# A nanobody against the strands and loops of staphylococcal mevalonate kinase

A tryptophan on a β-strand, two positions from a glutamate, is the landmark of this site on Staphylococcus mevalonate kinase. The binder is a 113-residue nanobody, and each candidate replacement is compared with the reference, the best design up to that point. All structures and effects on binding are computed, and none has been checked by experiment.

Target: MKTLSLDGYMVVIDTGVKGSTRQAVEDVHKLCEDPQYMSHVKHIGKLVLRASDVIEHHNFEALADIFNECHADLKALTVSHDKIEQLMKIGKENGAIAGKLTGAGRGGSMLLLAKDLPTAKNIVKAVEKAGAAHTWIENLGG

Starting nanobody: DVQLQASGGGSVQAGGSLRLSCVASQNIDMSLLSGWYRQVPGSQRERVALIIDDLIIYAGSVEGRFTISRDNAKNSIYLQMNNLKPEDSAVYYCRALDGGEYWGQGTQVTVSS

Folding the sequences together gives this model.
């Protein structure tokens, strides 16, 4: 049993939505004048540190929790996008156990985690049907 | 026309070090997914190291010996390879995803016993 391994898959999705990294960064800077929003930035920093440890110890389930927590923080910082949320919902309906947007947000790319290859392929099929521009599956095991 | 340019390969004795570099053209953003793969003739290309977002994943055979890094200002990734072994000999390719999949032309690493 390998409940503590990285035996899992990542679906990398280019949503096809183009956003402005500059505008997203500026908006977050303004929001973070309020300590309530700054707490989300600080929590993301802690999650990044936890992710390094989780990967070193091959804990896929903990990585999935980190992804979901990170996405919730990013969404609270207003850097998600309707298309990202649509594809997140579709991915989870098709077996994704976690997901997060990548980069500065408001378009671009997102990541979904799946426990096995058949699930990852079902996710790809569903998100492509919903208009994802490009998809890739990465085997996280090795 | 230039996409990803890999360099830094060479010949070294076992136990030595090399540092590989991969520079992407200005229109390719390496920040989503980028990494290093290697291939021995007649074998499948295998993943060596990968950066996805802020996450780094190493092949078990190189963990603790190789370090991948990214320099966004130079639009580059690097592979520091320490304690090299003859089985690390291969052509090393860099890879990036940004609206498509891009591969470098490869750089040869040869480790002699």
């Amino acid at each position: 049993m390998k409940t503590l391994s990285l035996d899992g898959y990542m679906v990398v999705i280019d949503t096809g939505v183009k956003g402005s990294t500059r505008q997203a960064v500026e908006d977050v800077h303004k929001l973070c004048e309020d300590p309530q929003y700054m707490s989300h930035v600080k929590h993301i920093g802690k999650l990044v540190l936890r992710a390094s440890d989780v990967i070193e110890h091959h804990n896929f389930e903990a990585l999935a929790d980190i992804f979901n927590e990170c996405h919730a923080d990013l969404k609270a910082l207003t850097v998600s996008h309707d298309k990202i949320e649509q594809l997140m919902k579709i991915g989870k309906e098709n077996g994704a156990i976690a997901g997060k947007l990548t980069g500065a947000g408001r378009g671009g790319s997102m990541l979904l985690l799946a426990k096995d290859l058949p699930t990852a392929k079902n996710i790809v099929k569903a998100v492509e049907k919903a208009g994802a521009a490009h998809t890739w599956i990465e085997n996280l095991g090795g | 026309d230039v996409q990803l340019q890999a360099s830094g390969g060479g010949s070294v004795q076992a136990g030595g070090s090399l540092r590989l570099s991969c520079v992407a053209s200005q229109n390719i953003d390496m920040s989503l997914l980028s990494g290093w793969y290697r291939q021995v003739p007649g074998s499948q290309r295998e993943r060596v190291a990968l950066i996805i977002d802020d996450l780094i994943i190493y092949a078990g055979s190189v963990e603790g010996r190789f370090t991948i890094s990214r320099d966004n200002a130079k639009n580059s990734i690097y592979l520091q390879m320490n304690n090299l072994k003859p089985e690390d000999s291969a052509v090393y390719y860099c890879r990036a995803l940004d609206g498509g999949e891009y591969w470098g032309q490869g750089t040869q690493v040869t480790v002699s016993s």

Numbering runs sequentially along each chain, not by an antibody scheme.

## CDR2 and CDR3 along the strands

Relative to the reference, D53H is predicted to bind worse. This CDR2 aspartate forms a salt bridge with target K100 and rests against T102. Histidine hydrogen-bonds to T102 but gives up the bridge. Despite new hydrogen bonds elsewhere, a largely neutral ring seems a poor substitute for a carboxylate facing lysine.

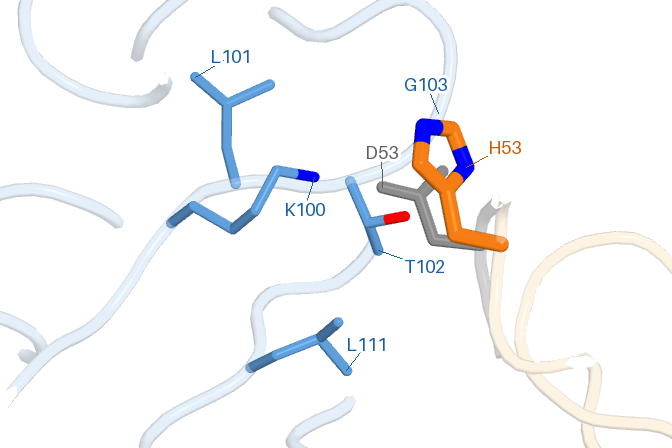
D53H near target K100, T102 and L111, with the old side chain gray, the new one orange and target residues blue. In every panel, a dashed line is a polar contact in that particular model; only those that persist from model to model count as bonds in the text.

Modeled in CDR3, L97F appears to impair binding severely. Leucine lies against the target's tryptophan, W136, and phenylalanine reaches V12, H134 and T135 as well. Meanwhile binder L33 loses its contact with target E138, the nearby glutamate. The bigger ring may disturb its neighbors, so more contact need not mean a better fit.

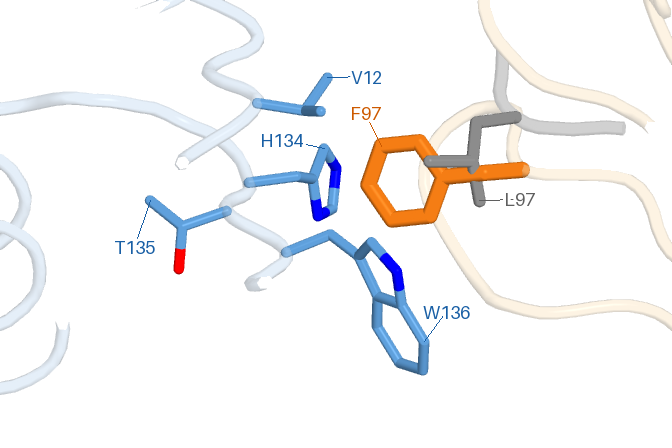
L97F beside target V12, H134, T135 and W136.

I57L, in CDR2, is about level with the reference in predicted affinity. Isoleucine only grazes target L140, whereas leucine settles against it and T3. Moving the branch of an equally sized side chain apparently gains too little to matter.

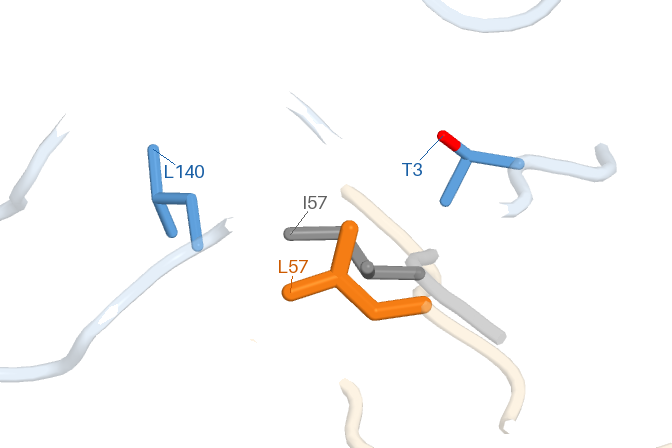
I57L with target T3 and L140.

Placed in the reference, G99S leaves predicted binding about where it was. This CDR3 residue hydrogen-bonds to target H134 through its backbone, which serine does just as glycine did. The starting residue stays.

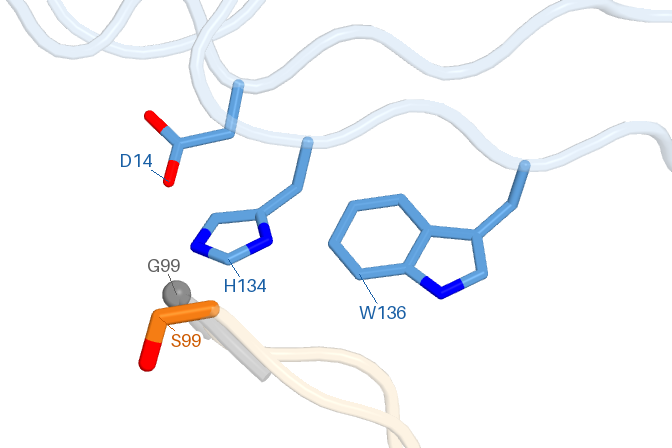
G99S near target D14, H134 and W136.

R95Q is expected to lower affinity sharply. The CDR3 arginine forms a salt bridge with target E138, while the shorter, neutral glutamine finds no lasting partner. The nanobody shifts, and its I52 and L55 lose their respective contacts with target L111 and I55. I read the bridge as an anchor for the whole orientation.

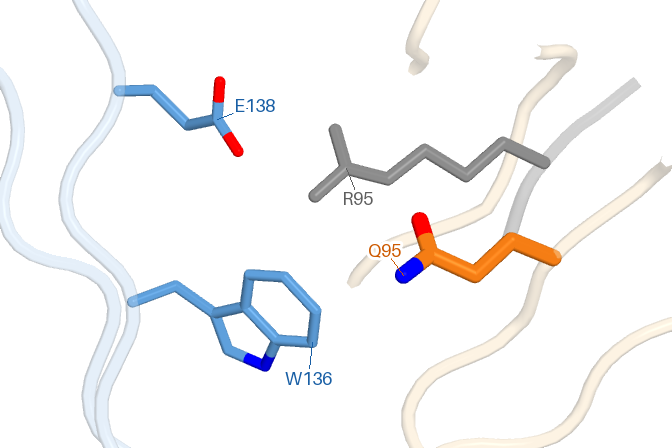
R95Q beside target W136 and E138.

## CDR2 and the target's terminal segments

Compared with the reference, I57F is predicted to bind better. Where isoleucine merely brushed target L140, phenylalanine lies against L6, M10, I55 and L140. These form a hydrophobic patch that a broad ring can presumably cover, while neither isoleucine nor leucine spans it. This candidate becomes the reference.

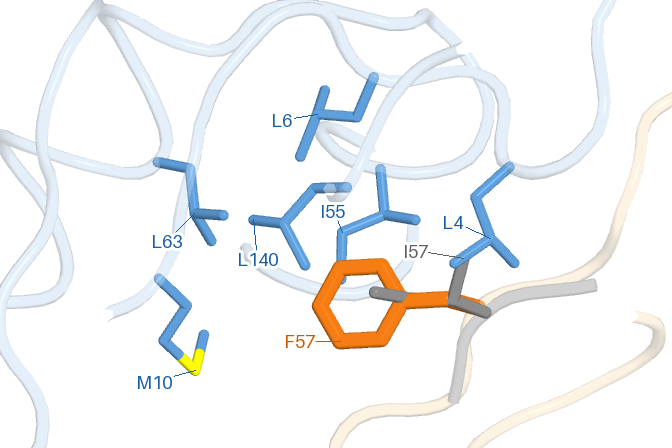
I57F among target L6, M10, I55 and L140.

The next replacement modeled is L50R, which appears to enhance binding. The CDR2 leucine hardly meets target E138. Arginine forms a salt bridge with it and hydrogen-bonds to the backbone of N139, and binder R47 now also leans on N139. A long, positive hydrogen-bond donor seems to suit this acidic, polar surface. L50R joins I57F in the reference.

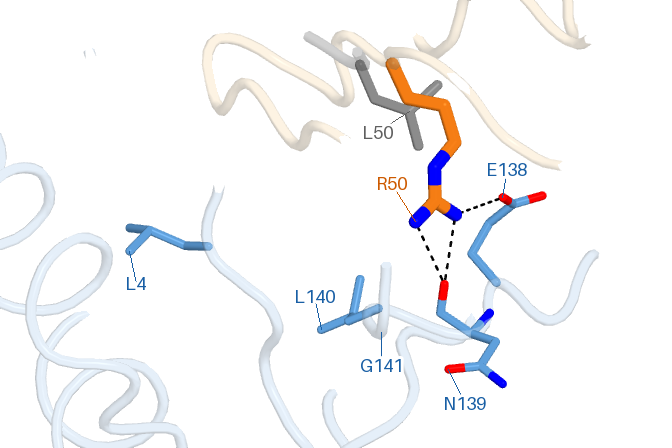
L50R beside target E138, N139 and L140.

## CDR3 near target R106 and W136

D98E is computed to be a looser binder than the reference. In the current model, the aspartate rests against target R106 and forms a salt bridge with it. Glutamate keeps the charge but holds no stable contact, which suggests that the extra methylene misplaces the carboxylate.

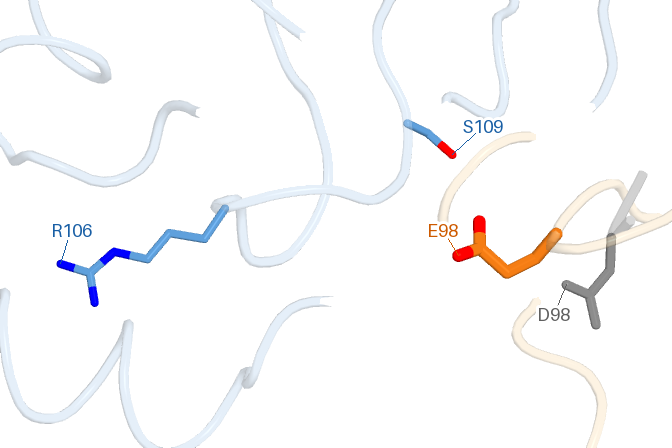
D98E near target R106 and S109.

Introducing L97A shifts predicted binding unfavorably. Alanine still touches target W136, and binder L33 now does too, but a methyl group likely covers less of the indole than leucine does. With phenylalanine also disfavored, the position seems to need an intermediate size.

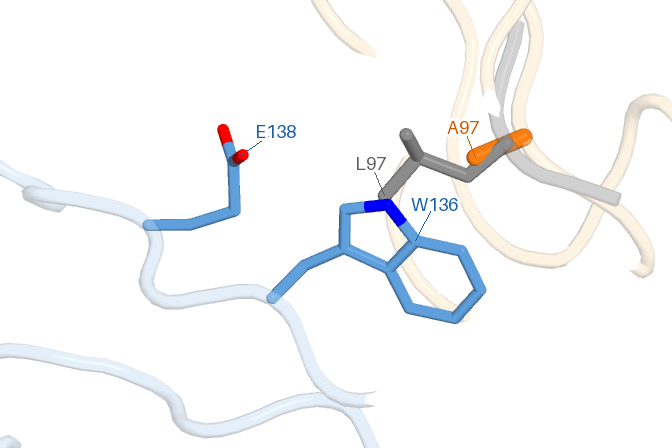
L97A with target W136 and E138.

G100L is expected to lower affinity. Glycine and leucine alike only skim target W136, so the contacts do not explain the loss. The loop may depend on glycine's backbone freedom.

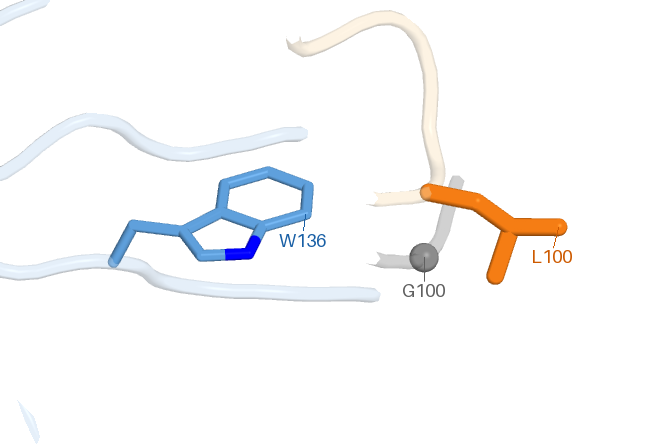
G100L next to target W136.

## CDR2 at the helices, and the surroundings of target E138

Against the reference, L55Y is predicted to bind better. The CDR2 leucine touches the target's helical residues I55 and F67. Tyrosine keeps both and adds A51, along with K100 and L111 on the strands. Its ring plausibly fills the space between helices and sheet, including the aliphatic stem of the lysine. The reference now carries L50R/L55Y/I57F.

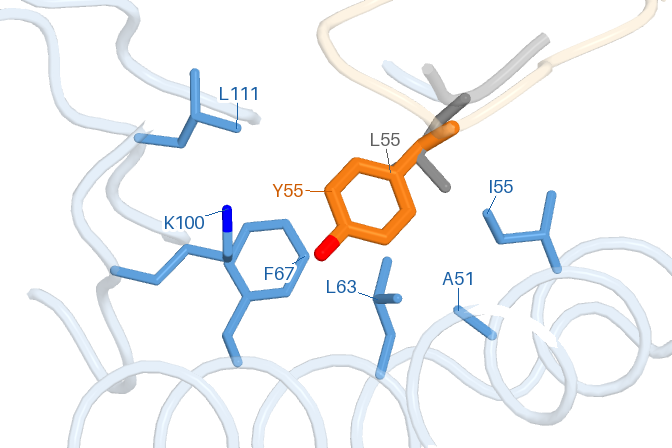
L55Y among target A51, I55, F67, K100 and L111.

As modeled, L33T appears to weaken binding greatly. The CDR1 leucine packs against target E138, whereas the shorter threonine scarcely reaches it or V12. Binder N27 and D98 also lose interactions with target R106, and binder D29 with G105. The leucine may therefore brace CDR1 as well as touch the target.

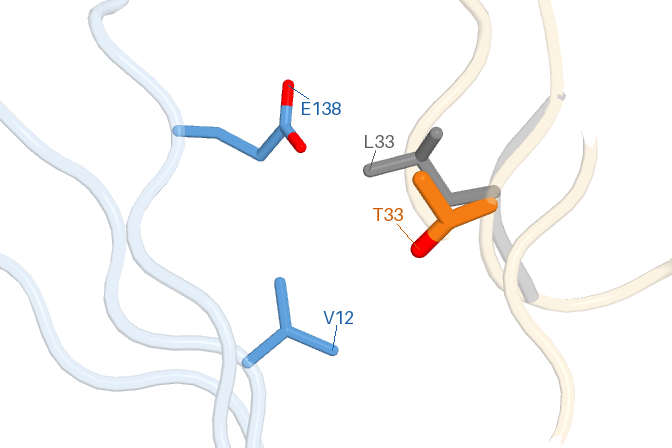
L33T beside target V12 and E138.

R50Y is predicted to be far looser than the reference. Tyrosine forfeits the salt bridge to target E138 and the hydrogen bond to the N139 backbone, making only glancing contact with N139 and L140. Binder N27, D29 and S31 also lose contacts with the target's G105–R106 loop. Like the original leucine, tyrosine lacks the positive charge that seems to matter here.

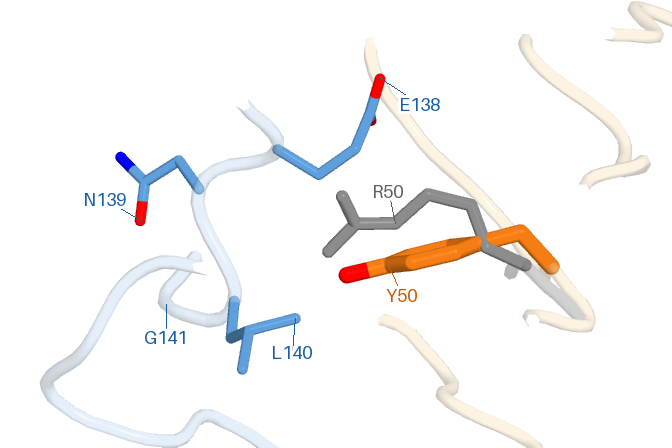
R50Y near target E138, N139 and L140.

## CDR1 against the glycine-rich loop

Placing L32I in the reference shifts computed binding for the worse. Leucine sits against target V12 and A104, while isoleucine meets S109 instead. Binder N27, D29 and S31 again lose their interactions with target G105 and R106. Branching next to the backbone may change how CDR1 seats, even at constant volume.

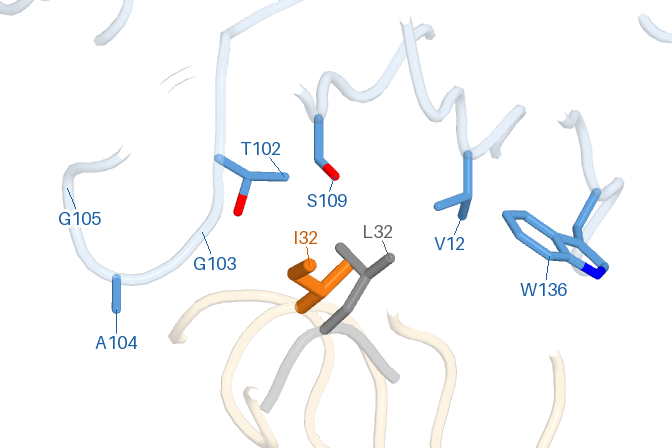
L32I among target V12, A104, G105 and S109.

S31T is expected to leave affinity essentially intact. Both hydroxyl-bearing residues hydrogen-bond to the backbone of target G105. Threonine adds a contact with A104, while binder F57 loses one with target M10. With no clear gain, serine stays.

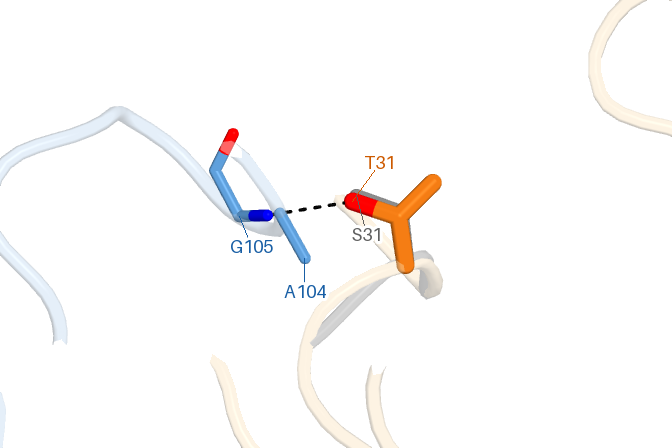
S31T beside target A104 and G105.

## The assembled interface

The best design overall is L50R/L55Y/I57F. It is predicted to bind far better than the starting nanobody, and its interface is modeled with confidence.

Final nanobody: DVQLQASGGGSVQAGGSLRLSCVASQNIDMSLLSGWYRQVPGSQRERVARIIDDYIFYAGSVEGRFTISRDNAKNSIYLQMNNLKPEDSAVYYCRALDGGEYWGQGTQVTVSS

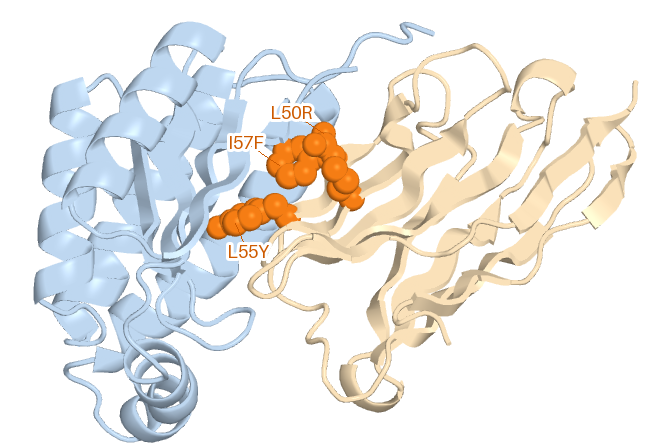
The final complex, with the target pale blue, the binder pale orange and the side chains of L50R/L55Y/I57F as orange spheres.

The predictions favor positive charge around target E138, supplied by arginines at binder positions 50 and 95. They also favor aromatic rings on the hydrophobic surface by the helices: tyrosine at binder 55, against target A51, I55, F67 and L111, and phenylalanine at binder 57, against target L6, M10, I55 and L140. Aspartates are preferred at binder 53 and 98, facing target K100 and R106 respectively.

Elsewhere the models favor keeping the existing shape, with leucine at binder 32, 33 and 97 and glycine at 100. Binder 31 accepts serine or threonine, and 99 glycine or serine. The changes they argue against are removing a salt bridge, lengthening the acid at 98, putting β-branched residues at 32 or 33, adding bulk at 100, and either enlarging or trimming the leucine that lies on target W136.